The target is a DUF6973 domain-containing protein from Clostridia. The site in question is a mostly helical surface, where leucines, isoleucines and aromatic side chains lie alongside several charged residues.

Target sequence: MFVLNEQELFNQNLIKGLKAIWAGYKADTEDREKYNDSVLHNGNGDAFRHAYWNALMVKYIDYSWAYDWATAHEEGATGQPAIEKEMDLYNNMMGRTLVLGNESKSDEEIADIIQNAVRNGKMKRIVDNKLVPTNSEGEK

The starting design, a 72-residue minibinder: MTFRERLRERYLALSPKAFIVVADRVLARAEAKGPDLDEDEIAALQVAAETLEEFRRRLGGGDDDADAAAFR

A model of the two together, with the target as the first chain:
């Protein structure tokens, strides 16, 4: 049994793959608009980016593809500490969960839902090599 | 120069905002045709994806492998 990497998933469905990459680009840009550079890695901005990316993939594609693509991304990362992978997988799942029932909302409304969840401690960040709840640190 | 190479040059010459409009159109056309995509249409999807990944890398904080790359 093997887990497909991102390239293999893309080759199986070019349209869905492009939508997943598009969602990534939108999440990257929105993250930089909403959060200071200081929290983009392992901080609140990292949590926002991963959750929003997954939420957009659910909206643009479907839950199953979003799960497969995001998991392939995290499993394919080399040299990443295990705790960062654990954080990313958790935040990915939260984004996919929060968007359920909200798929018809605008991308901007979904971003606000995700940011509110981050602000309210619903996601994970890393402080002193421990997973802890998110907060509002680093919001622009 | 090949069709793919010409297309890549054309896409990368666009600003990211202009490219996003092009990518959206490529997606819309492909979705409308479904299984009847020809070789050029397949190449357009592939090159669009490559171009979009390049623009994400240029942001210096993309969501692929950006955690490691962005903080080097």
């Amino acid at each position: 049994m093997f887990v497909l990497n991102e390239q293999e998933l893309f080759n199986q469905n070019l349209i869905k793959g492009l939508k997943a990459i598009w969602a990534g680009y939108k999440a990257d840009t929105e993250d930089r608009e909403k959060y200071n550079d200081s929290v983009l890695h392992n901080g609140n901005g990292d949590a926002f980016r991963h959750a929003y990316w997954n939420a957009l993939m659910v909206k643009y594609i479907d839950y199953s593809w979003a799960y497969d693509w995001a998991t392939a991304h995290e499993e394919g990362a080399t040299g990443q500490p295990a705790i960062e992978k654990e954080m990313d997988l958790y935040n990915n799942m939260m984004g996919r969960t929060l968007v359920l029932g909200n798929e018809s909302k605008s991308d901007e409304e979904i971003a606000d839902i995700i940011q509110n969840a981050v602000r309210n401690g619903k996601m994970k960040r890393i402080v002193d090599n421990k997973l802890v709840p998110t907060n509002s640190e680093g919001e622009k | 120069m090949t069709f793919r190479e010409r297309l890549r040059e054309r896409y990368l010459a666009l600003s990211p905002k202009a490219f996003i409009v092009v990518a959206d159109r490529v997606l819309a056309r492909a979705e409308a045709k479904g299984p009847d995509l020809d070789e050029d249409e397949i190449a357009a999807l592939q090159v669009a994806a490559e171009t979009l990944e390049e623009f994400r890398r240029r942001l210096g904080g993309g969501d692929d492998d950006a955690d490691a790359a962005a903080f080097r």

The binder met the site mainly through its second and third helices, which covered a largely hydrophobic stretch of the target (F10, L14, I15, L18, I21, W22 and Y25) and formed salt bridges to the target's K19 and D28. Every structure and outcome here was computed, with effects on binding read from how well the modelled interfaces scored, and nothing was measured. Each candidate carried one mutation and was compared with the template, the best design up to that point.

The first candidate was D24->Y, in the binder's second helix, where the aspartate lay against the target's W22. It was a poorer predicted binder. The binder shifted, bringing its F55 onto the target's Y25, but the tyrosine only grazed W22. The ring apparently found no good way to stack there.

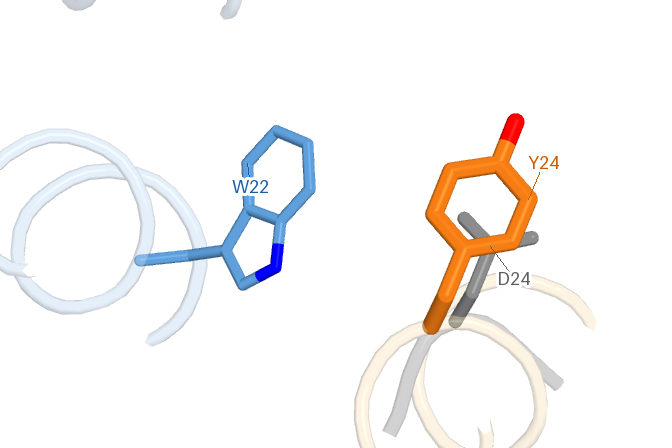
D24->Y beside the target's W22, with the old side chain in gray, the new one in orange and target residues in blue. Dashes in these pictures mark polar contacts in a single prediction; a bond that most other predictions lack is treated as absent in the text.

G62->E changed a loop glycine that just brushed the target's D28. The prediction came out about level with the template. The pose moved and the glutamate found no lasting partner, so its charge probably mattered little.

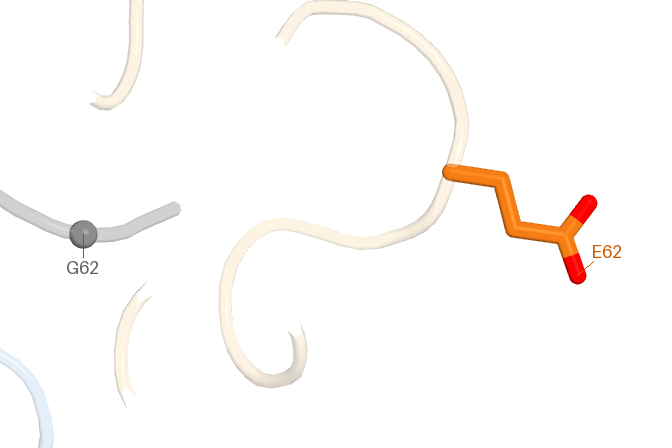
G62->E, with the old binder laid onto the new pose and no target residue near enough to draw.

In the second helix, E31 rested on the target's I15 and formed the salt bridge with K19. Shortening it with E31->D gave a candidate that scored far below the template. Aspartate kept the salt bridge, but the pose shifted and both this residue and the binder's L27 lost I15. Glutamate's extra methylene likely let it reach the lysine while keeping that hydrophobic contact.

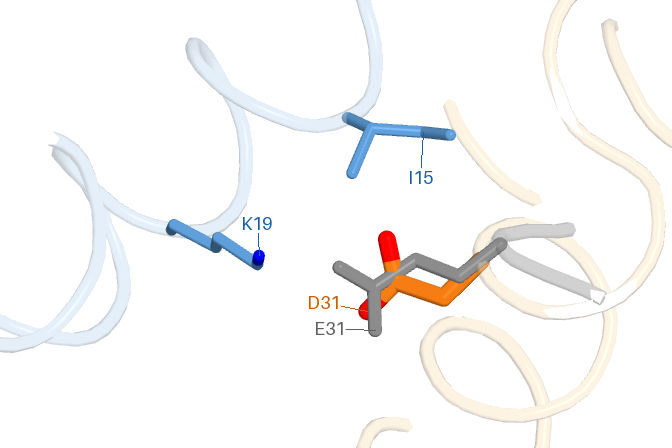
E31->D with the target's I15 and K19.

A48->F put an aromatic ring in the third helix, where alanine sat against the target's L18. This was expected to be a much weaker binder. The ring scarcely met L18, and the binder resettled. It gained contacts with the target's L18, W22 and Y25 through other residues, but its L27 and E31 left I15, and L27 also left K19. There was probably too little room for the ring.

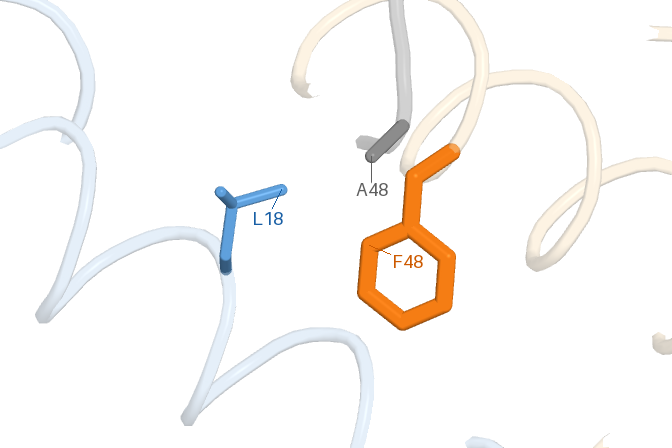
A48->F next to the target's L18.

The binder's L52, also in the third helix, nestled among the target's I21, W22 and Y25. With L52->W, the design fell far behind in the prediction, and no reliable binding arrangement emerged. A plausible reading is that leucine already filled this spot and the indole could not be accommodated.

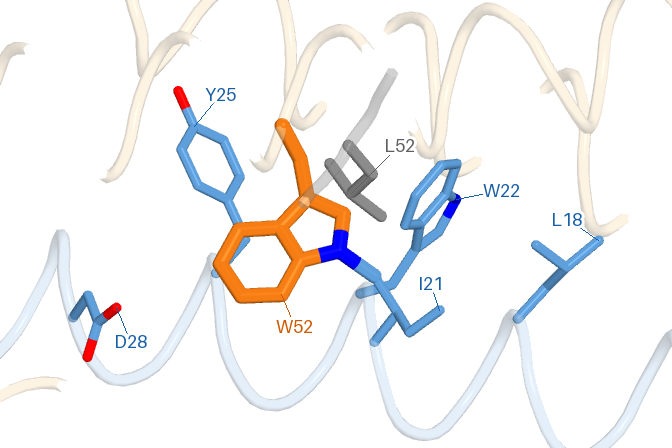
L52->W among the target's L18, I21, W22, Y25 and D28.

A48->Q replaced the alanine on the target's L18 with a flexible, polar side chain. It was a much poorer predicted binder. Glutamine only skimmed L18 and W22. In the shifted pose the binder's L45 reached L18, but its L27 lost L18 and its A30 lost I15. Since phenylalanine had fared similarly, size seems the likelier problem than polarity.

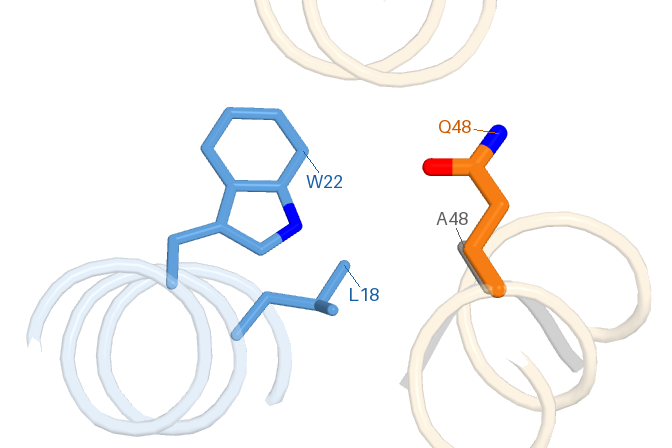
A48->Q with the target's L18 and W22.

Next came D64->T, at a loop residue with no consistent contact with the target. The two designs scored about the same. Threonine stayed clear of the target too, which may explain why losing the charge made little difference.

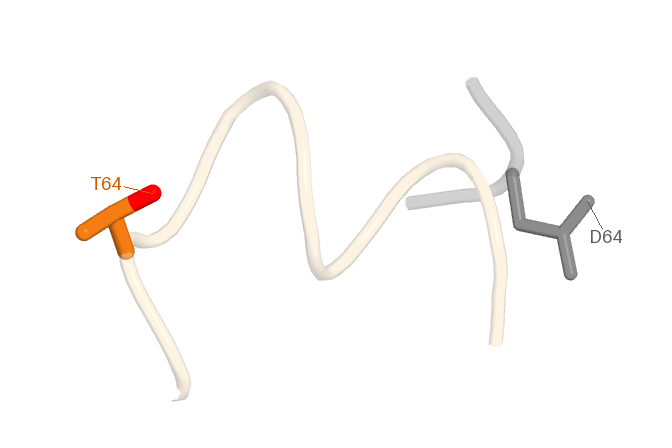
D64->T, with the old binder superimposed on the new pose and no target residue within drawing range.

R56->E reversed a charge in the third helix, where arginine lay along the target's G24 and Y25 and paired with D28. The candidate scored far below the template and could not be placed on the target with confidence. An acid facing D28 would be expected to turn attraction into repulsion, and the shorter side chain would cover less of Y25.

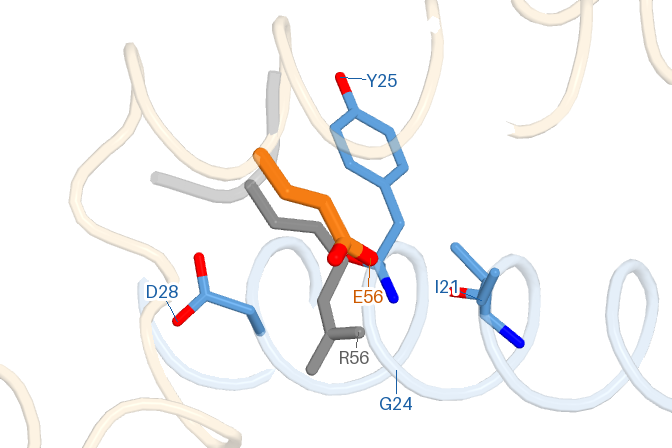
R56->E near the target's I21, G24, Y25 and D28.

In the binder's fourth helix, D67 made glancing contact with the target's Q80. D67->T left the prediction essentially unchanged. Threonine held no steady contact, suggesting that the brush with Q80 had been worth little.

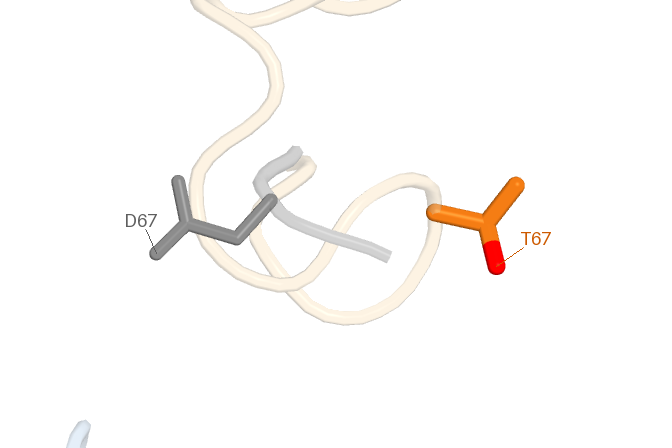
D67->T, with the old binder overlaid on the new pose and no target residue close enough to show.

G62->L placed a hydrophobic side chain at the loop glycine near the target's D28. It came out roughly even with the template. As the pose shifted, leucine reached the target's L40 and the binder's F55 met Y25. These added contacts brought no clear predicted benefit, and the models do not show why.

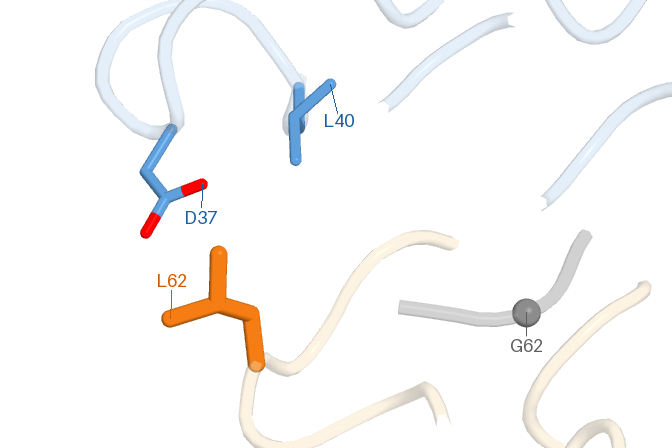
G62->L with the target's D37 and L40, the old binder laid onto the new pose.

L59->R came late in the third helix, where leucine touched the target's Y25 and its backbone hydrogen-bonded to R32. This candidate was a better predicted binder and became the template. Arginine lay against the target's Y25, T29 and R32, hydrogen-bonded to Y25 and T29, and formed a salt bridge with D28. The pose adjusted so that the binder's R56 also leaned on D28, giving up its packing with G24. The new polar network presumably outweighed the cost of having R59 near the target's R32 and R56 near its R49.

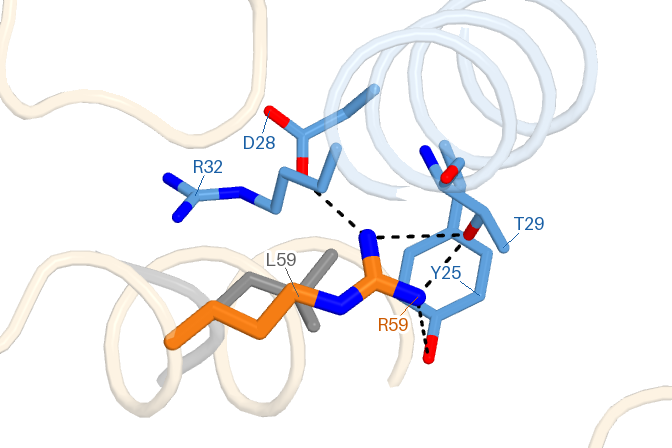
L59->R with the target's Y25, D28, T29 and R32.

R59->Q then exchanged that arginine, with its links to the target's Y25, D28, T29 and R32, for a neutral amide. The result was expected to be a much weaker binder than the new template. Glutamine kept only the contact with R32, and the binder's R56 slipped back toward G24. Polarity alone seemed insufficient, with arginine's reach and charge the likely advantage.

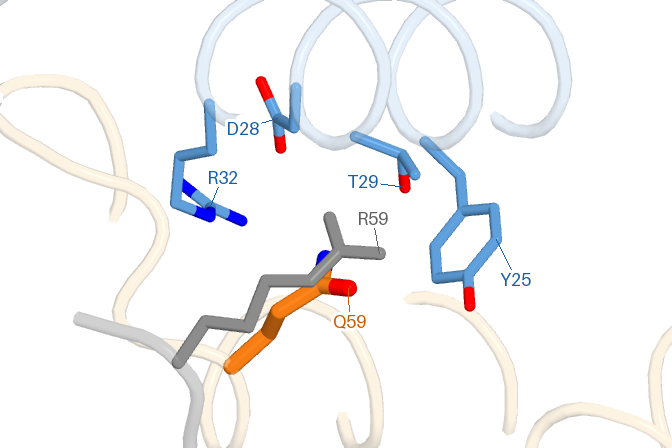
R59->Q facing the target's Y25, D28, T29 and R32.

In the template's pose, Q46 of the third helix rested on the target's F10. Q46->W came out far behind in the prediction. Tryptophan settled on L14 instead, and the binder's A48 and A49 lost the target's L18 and F10. The binder's P35 and L37 picked up the target's E8 and N11, but the bulky ring appears to have pried the helix from its seat.

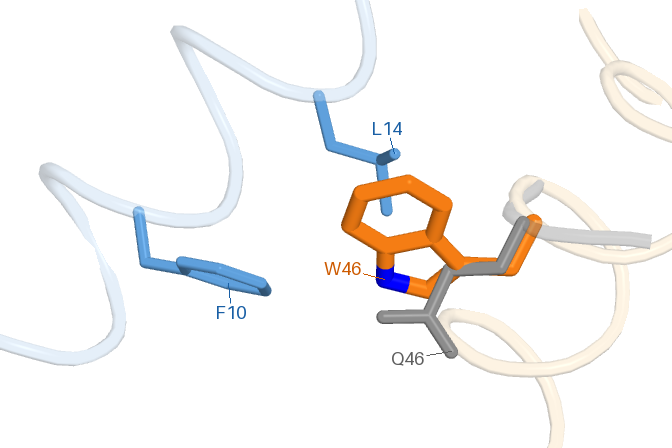
Q46->W with the target's F10 and L14.

One helical turn along, the binder's A49 also touched the target's F10. The A49->M candidate scored far below the template, with no dependable model of the complex. Methionine suits hydrophobic surroundings chemically, so lack of space is the more probable cause.

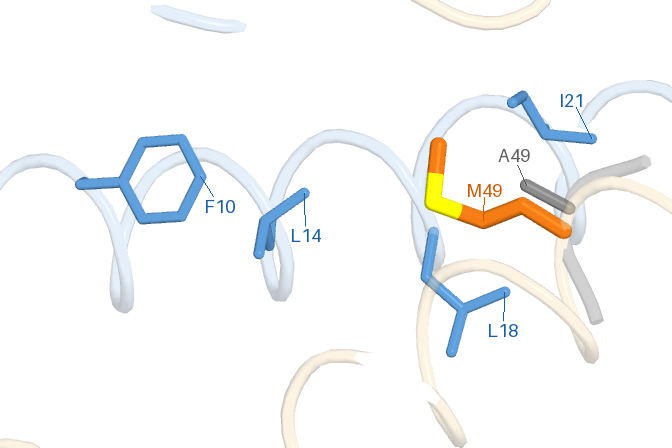
A49->M amid the target's F10, L14, L18 and I21.

Q46->F offered a single ring in place of the glutamine on the target's F10. It was a much poorer predicted binder. Like tryptophan, phenylalanine went to L14, and the binder's A48 lost L18 as the pose moved. Both aromatics seem to have disturbed the close fit of the third helix.

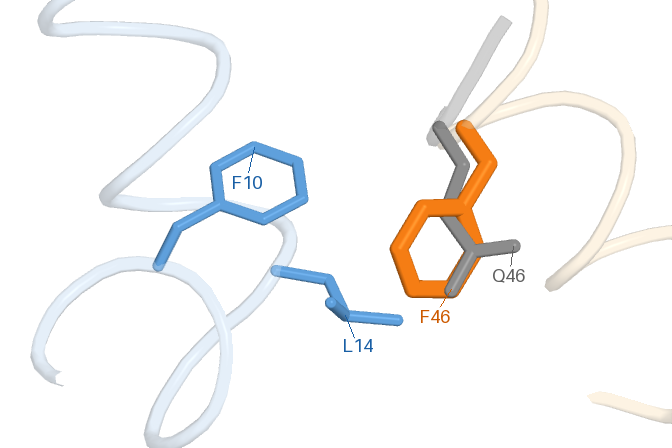
Q46->F with the target's F10 and L14.

Back in the second helix, A23->L enlarged an alanine that touched the target's W22. It came out ahead in the prediction and was carried forward, alongside R59, as the template. Leucine kept W22 and extended to L18 without shifting the pose. It probably filled spare room between them and buried more hydrophobic surface.

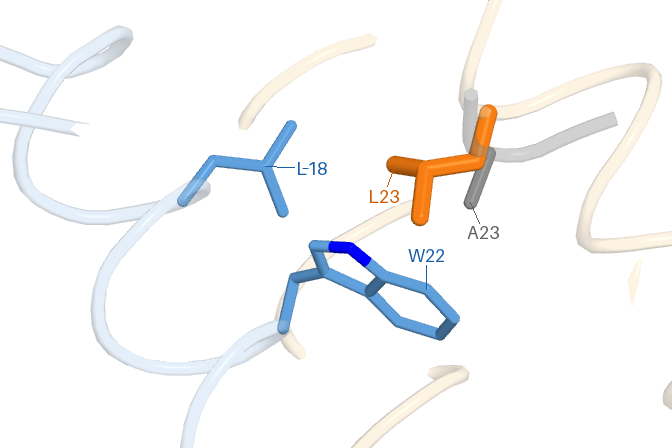
A23->L with the target's L18 and W22.

A49->I put a branched side chain in place of the alanine against the target's F10. This was expected to be a far weaker binder, and the modelling gave no trustworthy pose. Isoleucine and methionine differ in shape but both exceed alanine in size, which points to a tight space.

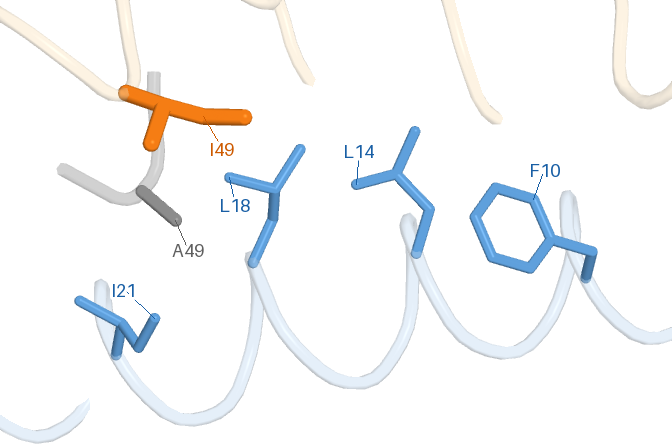
A49->I amid the target's F10, L14, L18 and I21.

E53->K flipped the charge of a third-helix residue lying against the target's I21. It scored on a par with the template and was not kept. Lysine still touched I21, and the binder's tail, F71 and R72, gained contacts with the target's H73, H50 and Q80. The aliphatic stem shared by glutamate and lysine may matter more here than the charge.

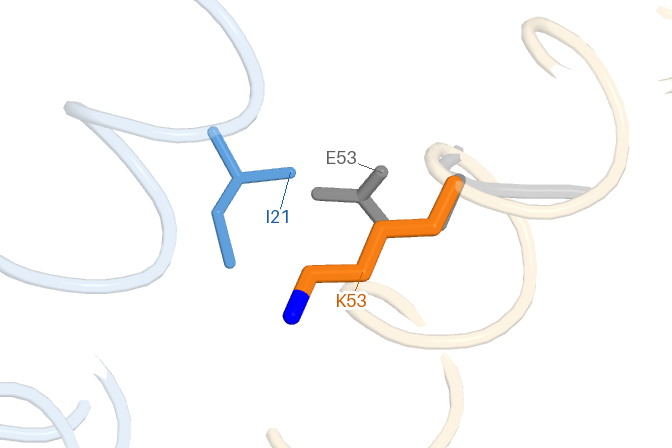
E53->K beside the target's I21.

D67->S altered the fourth-helix aspartate, which had no stable contact with the target in this template. Predicted binding stayed much the same. The pose shifted and serine hydrogen-bonded to the target's H73, but as with threonine, a change this peripheral seemed to count for little.

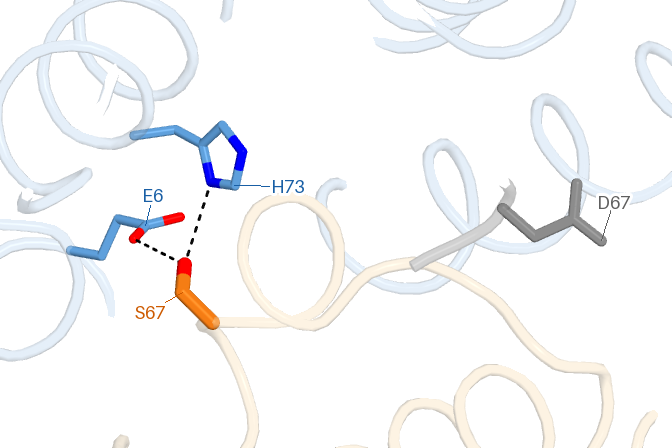
D67->S with the target's E6 and H73, the old binder laid onto the new pose.

The best design overall combined L59->R and A23->L. It scored far above the starting design, with a confidently predicted interface.

Final sequence: MTFRERLRERYLALSPKAFIVVLDRVLARAEAKGPDLDEDEIAALQVAAETLEEFRRRRGGGDDDADAAAFR

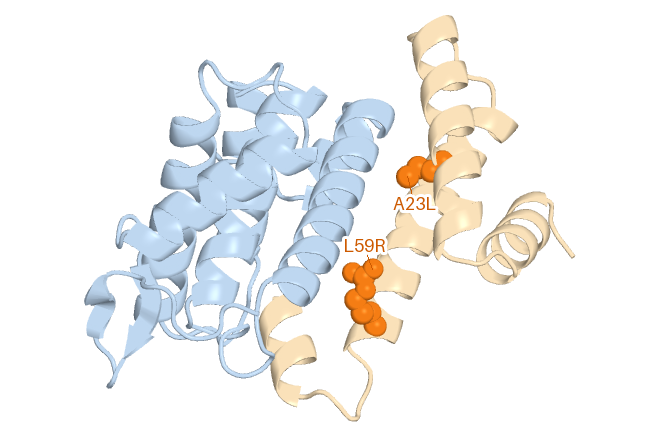
The whole final complex, with the target in pale blue, the binder in pale orange and the side chains that differ from the start as orange spheres.

Against this target, the predictions favor two helices fitted closely to the hydrophobic stretch, with charged residues at either end. On the binder, they favor leucine at 23 to span the target's L18 and W22, and leucine at 52 among I21, W22 and Y25. The binder's I20, L27, A30, I42, L45 and F55 complete that surface, though they were never varied. At one end, the models prefer glutamate at binder position 31, long enough to cover the target's I15 while pairing with K19. At the other, they prefer arginines at 56 and 59, both engaging the target's Y25 and D28.

The predictions argue against enlarging the binder's alanines at 48 and 49, placing aromatics at 24, 46 or 52, shortening E31, or giving up either arginine. Binder positions 53, 62, 64 and 67 tolerated the mutations tried but offered no clear gain. Added bulk was favored only where the modelled interface appeared to have room for it, or where it brought a charge and hydrogen bonds that matched the target.